Designing a minibinder against an Exportin-2-like protein

The binder covers a mostly helical surface of an Exportin-2-like protein from Pentapetalae, where nonpolar side chains lie beside a short loop and a stretch of polar and charged residues.

Target sequence: MNWKHKDCAIYLVVSLSTKKAGTSNVSTDLVDVQSFFQSVIVPELQSSDVNGYPMLKADALKFFTMFRSQISKHVALQYLPDLVRFLTAESNVVHSYAASCIEKLLKDEGGRARYSSADIAPIFPIYTTS

Starting binder, 76 residues: DFLELLLSLASDDQRRIVARAFIRFARRARRNPNAYDFYRRMGFSDEFIAFLRYLARNMDDEEIYDYLLRARRRRR

A model of the two together, with the target as the first chain:
Amino acid sequence: MNWKHKDCAIYLVVSLSTKKAGTSNVSTDLVDVQSFFQSVIVPELQSSDVNGYPMLKADALKFFTMFRSQISKHVALQYLPDLVRFLTAESNVVHSYAASCIEKLLKDEGGRARYSSADIAPIFPIYTTS
Amino acid sequence: DFLELLLSLASDDQRRIVARAFIRFARRARRNPNAYDFYRRMGFSDEFIAFLRYLARNMDDEEIYDYLLRARRRRR
């Protein structure tokens, strides 16, 4: 798929989605969020080229941030090392969205930690041993 | 606090990336006071912005780097 078509699709889903009043819940009729995340967003988050297609990367990060509560808690956590990698991006937009995504992923609506050290430890030791 | 948890469990390389990201944000804030308004518009919490302001006002780049990397060691 052409990167411009992919970027357009992500942008439309993010832009046309609505947030339920008084909650962090977001809904959209455009896509199945979990399926769209796995097929469209994950490949961009797993890209080793953090500087390639910065608009596409930024839109993928915005999607993950917006729909984080609709992605399985432990599945979403697996991408935390990828978010940290995107902090090295030359694009200030990608860098800033990556940092914002990390903060929101790790906090719930009340500002409390969303994950315990037991949730996170398996993810980081696996990556650090490679 | 999520930052302390993240830094305590991240690899050495990941911790350095996070520390350098804070230095990058602090540098922008020192050069342009309007940067804090931009950070709020990007969605950062007031807690994060207050911490970033503290770092930018009270520490140079090397001090920020050492502060963030040493915070993890105290918990172990």
């Amino acid at each position: 798929m052409n990167w411009k078509h992919k970027d357009c699709a992500i942008y439309l889903v993010v832009s046309l989605s609505t947030k339920k009043a008084g909650t962090s819940n977001v809904s959209t009729d455009l896509v199945d969020v979990q399926s769209f995340f796995q097929s469209v967003i994950v490949p961009e988050l797993q890209s080793s080229d953090v500087n390639g297609y910065p608009m596409l990367k930024a839109d993928a990060l915005k999607f993950f941030t917006m729909f984080r509560s609709q992605i399985s808690k432990h599945v979403a956590l697996q991408y935390l090392p990828d978010l940290v990698r995107f902090l090295t991006a030359e694009s200030n937009v990608v860098h800033s969205y990556a940092a914002s995504c990390i903060e929101k992923l790790l906090k719930d609506e009340g500002g409390r930690a969303r994950y315990s050290s037991a949730d996170i430890a398996p993810i980081f030791p696996i990556y650090t041993t490679s | 606090d999520f930052l302390e948890l993240l830094l305590s469990l991240a690899s050495d390389d990941q911790r350095r990336i996070v520390a350098r990201a804070f230095i990058r944000f602090a540098r922008r804030a020192r050069r342009n006071p309007n940067a804090y308004d931009f950070y709020r518009r990007m969605g950062f919490s007031d807690e994060f912005i207050a911490f970033l302001r503290y770092l930018a006002r009270n520490m140079d780049d090397e001090e920020i780097y050492d502060y963030l990397l040493r915070a993890r060691r105290r918990r172990r």

All structures and binding effects here are computed estimates, which only experiments could confirm. Each round mutates the baseline, the best design so far, and is compared with it.

Q: What do L5F, A10P and E47D do together?

A: Predicted binding is reduced. In the baseline, binder Leu5 rests against target Ser117 and Ile120, binder Ala10 grazes target Phe124, and binder Glu47 has no steady partner. The variant cannot be placed reliably on the target, so its contacts offer no explanation.

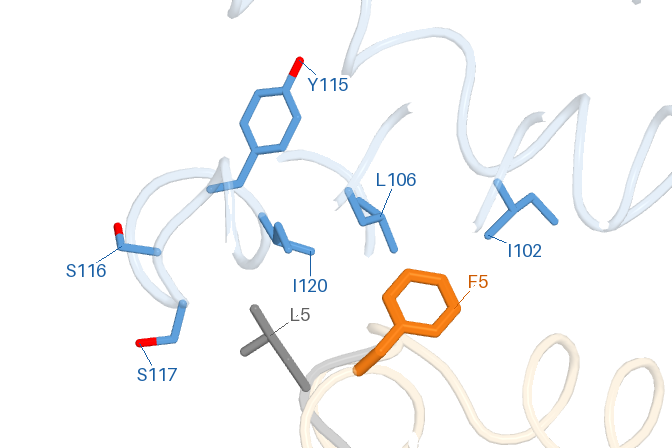
L5F overlaid on the earlier pose near target Leu106, Ser117 and Ile120, with the old side chain gray, the new one orange and target residues blue. Here and below, any dashes link polar atoms that lie close in one sampled model; a bond that most other predictions lack is treated as absent in the text.

Q: How about A10W, F38N and F44G?

A: Predicted affinity is lower, and the binding mode is uncertain. Binder Ala10 and Phe38 only brush the target, whereas the binder's loop residue Phe44 lies against target Ala99 and Ser100. Losing that ring is a plausible cost, though this round cannot separate the mutations.

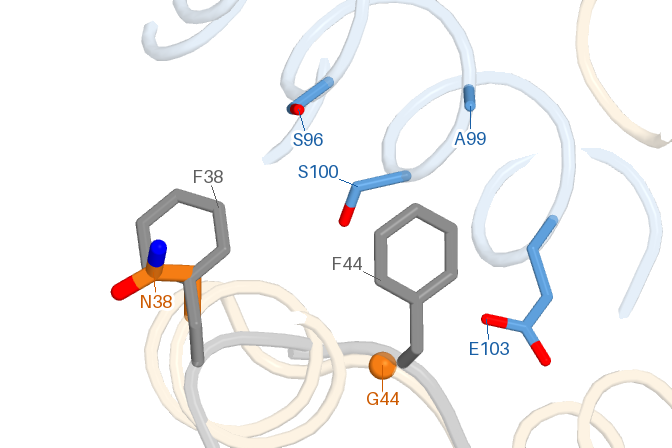
F44G and F38N overlaid on the earlier pose, with target Ser96, Ala99 and Ser100.

Q: What follows from L9M, R24K and F38L?

A: The combination reduces predicted binding and yields no dependable pose. Binder Arg24, in helix 2, normally hydrogen-bonds to target Asn92 and the backbone of target Ala89 and Glu90. Lysine keeps the charge but lacks arginine's branched set of donors, which may matter, although the other mutations could contribute.

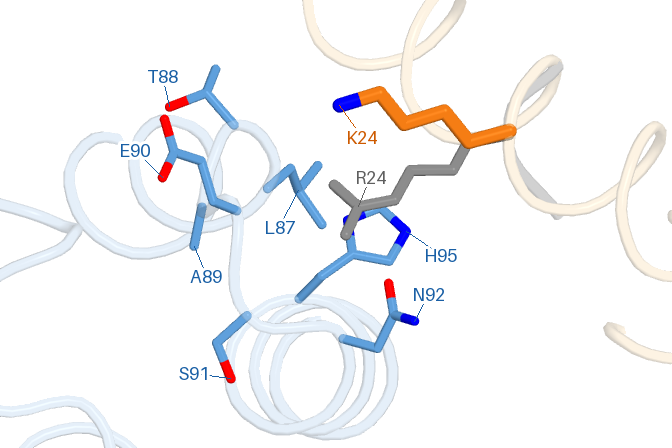
R24K overlaid on the earlier pose, beside target Ala89, Glu90 and Asn92.

Q: What happens with A21S, in helix 2?

A: Predicted affinity is higher, and A21S joins the baseline. Binder Ala21 touches target Leu87; serine keeps that contact, reaches target His95 and hydrogen-bonds to it. A hydroxyl seems to supply a polar partner while taking little extra room. Elsewhere, binder Ser45 gains a hydrogen bond to target Lys107.

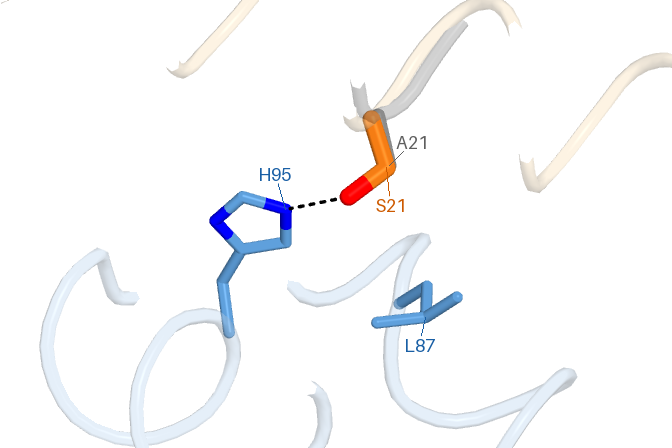
A21S with target Leu87 and His95.

Q: Where do I17W, M42H and E47Y lead?

A: Predicted binding is sharply reduced. In the baseline, binder Ile17 sits against target Val84, Leu87 and Thr88, binder Met42 lies on target Ser96 and Tyr97, and binder Glu47 now forms a salt bridge with target Lys107. The new rings may crowd these sites, but with no trustworthy pose that remains conjecture.

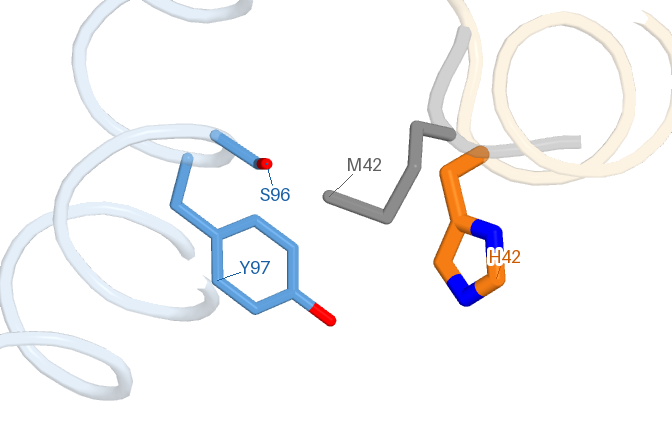
M42H overlaid on the earlier pose, near target Ser96 and Tyr97.

Q: What does Y65F do in helix 5?

A: Predicted binding is essentially unchanged, so the baseline stays. Neither ring makes steady contact with the target, which probably explains why the hydroxyl is dispensable. Binder Leu5 and Leu9 lose touch with target Ser117 at no evident cost.

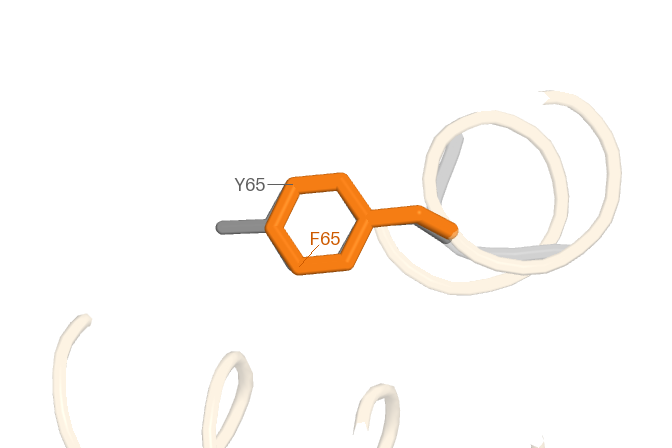
Y65F, with no target residue close enough to draw.

Q: And M42V, in helix 3?

A: Predicted affinity is much higher, and the mutation is kept. Like methionine, valine lies against target Ser96 and Tyr97, with a backbone hydrogen bond to target Ser100. The differences appear in helix 1, where binder Phe2 and Leu6 gain target Ile102 and binder Leu5 gains target Leu106, while contacts with target Ser117 and Lys107 drop away. The shorter, less flexible side chain may let the binder seat better, though the local contacts do not explain the gain.

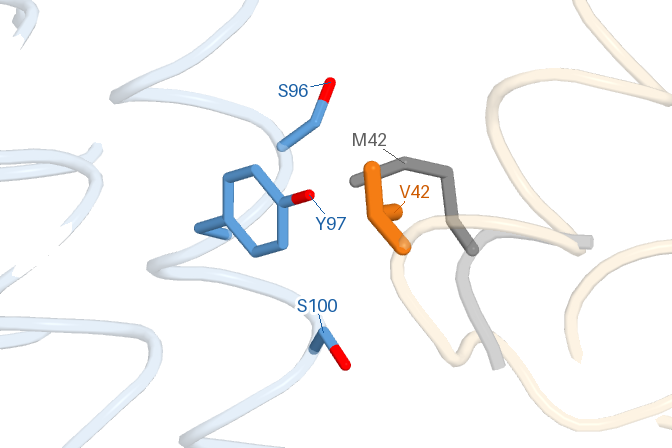
M42V with target Ser96, Tyr97 and Ser100.

Q: What comes of S21Y?

A: Predicted affinity is far lower, and no reliable pose emerges. Binder Ser21 fits against target Leu87 and His95, hydrogen-bonding to the latter. Tyrosine also has a hydroxyl, but carries it on a large ring, so this site probably has room only for small residues such as alanine or serine.

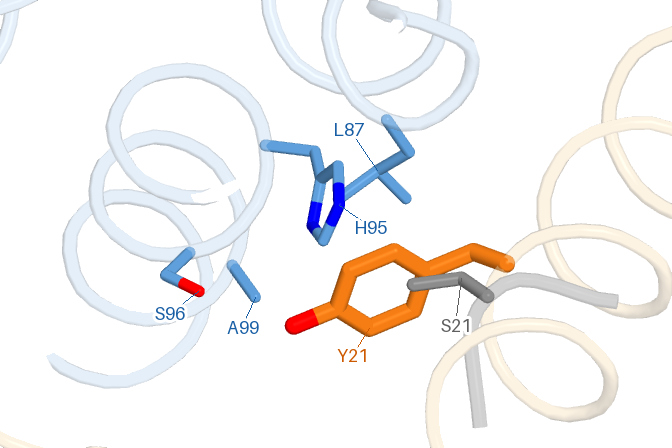
S21Y with target Leu87, His95, Ser96 and Ala99.

Q: What does reversing a charge with E47R do?

A: It leaves predicted binding about the same, and is not adopted. Binder Glu47, in helix 4, pairs with target Lys107, while arginine finds no steady partner. That salt bridge apparently adds little, as is common when water competes for the charges.

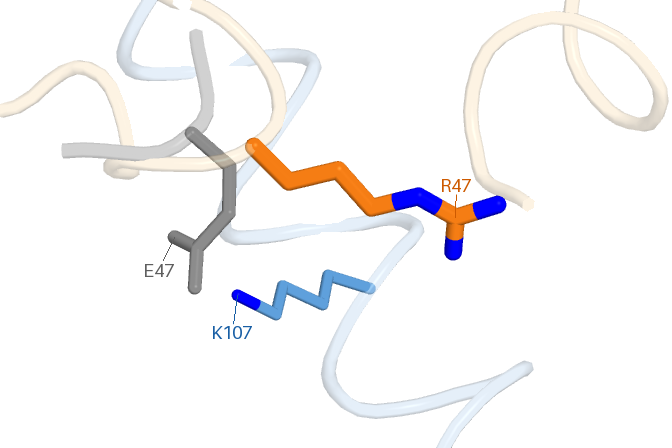
E47R with target Lys107.

Q: How does F44T fare?

A: Predicted binding is greatly reduced. Binder Phe44 covers target Ser96, Ala99 and Ser100, whereas threonine only skims target Ser100 and Glu103. Binder Phe48 also loses target Ala99, and binder Arg24 its hydrogen bond to target His95. Small target side chains leave a shallow surface that seems to need a broad ring.

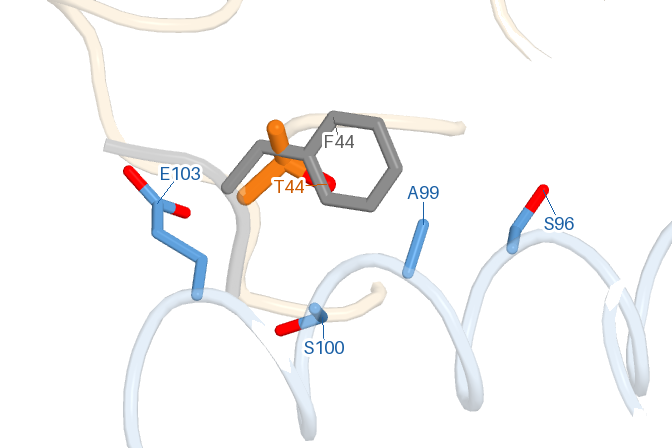
F44T with target Ser96, Ala99, Ser100 and Glu103.

Q: What about F44G alone?

A: Predicted affinity is again much lower. Glycine gives up the ring's contacts and scarcely reaches target Ser100 and Glu103. Binder Tyr39 picks up target Ala99 and a hydrogen bond to the backbone of target Ser100, but evidently cannot compensate. Both single replacements thus point to the value of the ring.

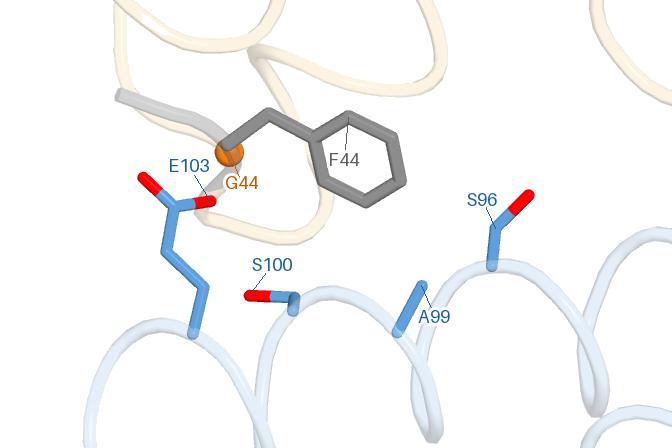
F44G with target Ser96, Ala99, Ser100 and Glu103.

Q: What is the effect of S11A, Q14T and F25N?

A: Together they reduce predicted binding severely, leaving the pose unresolved. Binder Ser11 has no steady partner, binder Gln14 touches target Val84, and binder Phe25 spans target His95, Ser96 and Ala99. A small polar asparagine would probably cover that patch poorly, though its effect is not isolated.

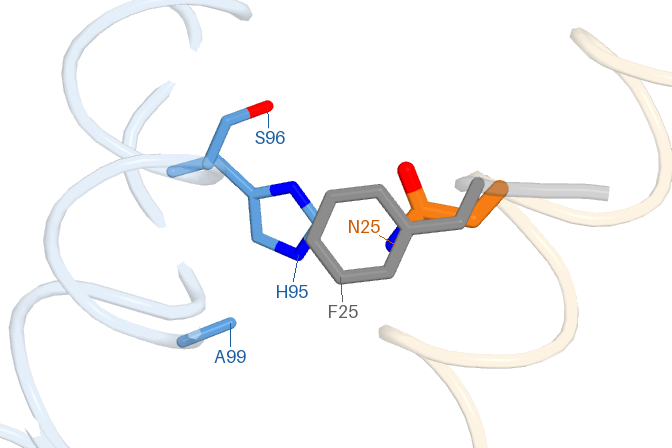
F25N with target His95, Ser96 and Ala99.

Q: And if I17S, R24A and F48R are combined?

A: Predicted affinity is far lower, with no credible placement on the target. The mutations remove binder Ile17's nonpolar bulk at target Val84 and Leu87, binder Arg24's hydrogen bonds around the target loop, and binder Phe48's ring at target Ala99 and Glu103. Any of these losses could be responsible.

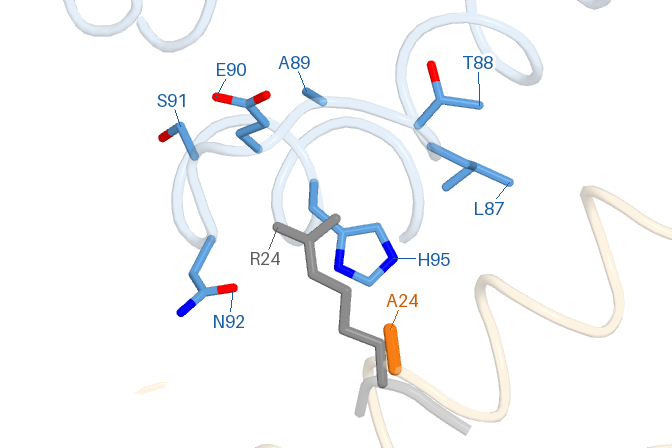
R24A overlaid on the earlier pose, with target Ala89, Glu90, Asn92 and His95.

Q: What does L9M do by itself?

A: Predicted binding is practically unchanged, and leucine stays. Binder Leu9, in helix 1, meets target Ile120 and Phe124; methionine keeps Ile120 and trades Phe124 for target Leu80. This hydrophobic patch appears to accept either, hinting that the earlier loss involving L9M came from its companions.

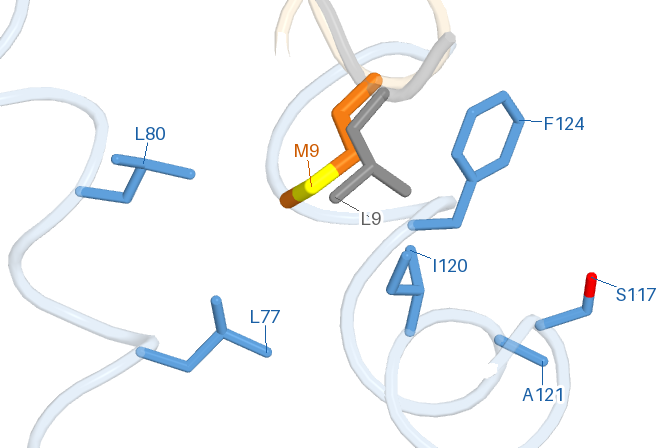
L9M with target Leu80, Ile120 and Phe124.

Q: What results from F2W, A10L and R28N?

A: Predicted binding is improved, and all three enter the baseline. Binder Trp2 keeps phenylalanine's contacts with target Ile102 and Glu103, exchanging target Leu106 for Lys107. Binder Leu10 reaches target Leu80 and Val84, where alanine only grazed target Phe124. Binder Asn28 gives up arginine's contact with target Asn92. Fuller coverage of the hydrophobic patch is a reasonable explanation, but no single mutation can take the credit.

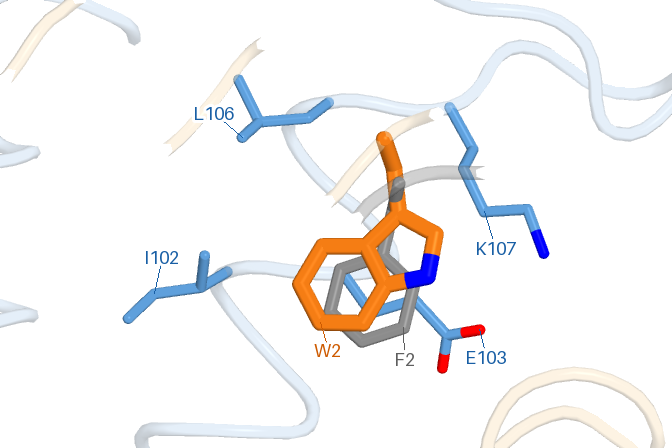
F2W with target Ile102, Glu103, Leu106 and Lys107.

Q: How do R24I, F44V and F48M turn out?

A: Predicted affinity is much lower. Binder Ile24 still touches target His95 but cannot make arginine's side-chain hydrogen bonds. Binder Val44 retains only target Ser100, and binder Met48 loses target Ala99 and hardly reaches Glu103. New hydrogen bonds from binder Asn28 and Gly43 do not make up for this. The result fits the earlier losses at binder position 44, though all three mutations may contribute.

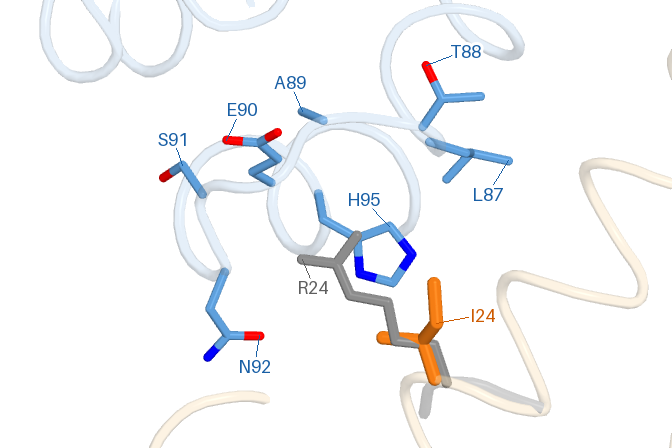
R24I with target Ala89, Glu90, Asn92 and His95.

Q: What happens with L5D, in helix 1?

A: Predicted binding is nearly unchanged, and the baseline stands. Binder Leu5 leans on target Leu106, while aspartate has no steady contact, and binder Trp2 loses target Ile102. Tolerance of a charge suggests that this position lies at the rim, where the side chain can face water.

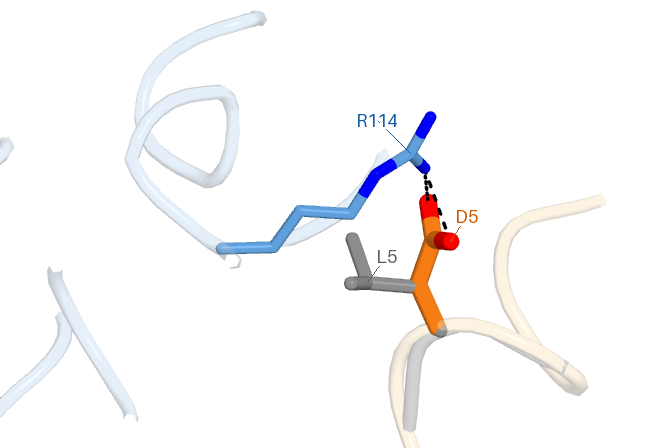
L5D near target Arg114, with the old binder overlaid on the new pose.

The best design carries F2W, A10L, A21S, R28N and M42V. Its predicted affinity is much higher than that of the start, and its interface is modelled with confidence.

Final binder: DWLELLLSLLSDDQRRIVARSFIRFARNARRNPNAYDFYRRVGFSDEFIAFLRYLARNMDDEEIYDYLLRARRRRR

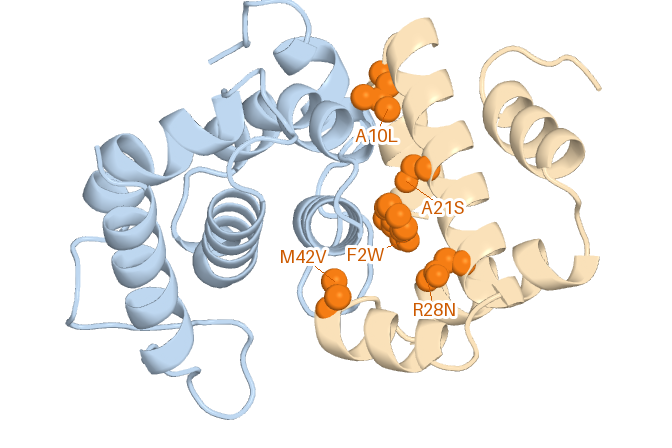
The final complex, with the target pale blue, the binder pale orange and side chains that differ from the start as orange spheres.

What does this target want? The predictions most clearly favor a broad ring at binder position 44, over target Ser96, Ala99 and Ser100; a compact valine at binder position 42, against target Ser96 and Tyr97; and a small hydrogen-bonding serine at binder position 21, beside target His95.

With less certainty, since the evidence comes from combined mutations, they favor binder Arg24 bonding to the target loop, binder Phe25 and Phe48 around target Ala99, binder Trp2 by target Ile102, and binder Leu10 and Ile17 near target Val84. Binder position 9 accepts leucine or methionine, while positions 5, 47 and 65 tolerate the single changes tried. The predictions argue most strongly against bulk at binder position 21 and against shrinking binder Phe44.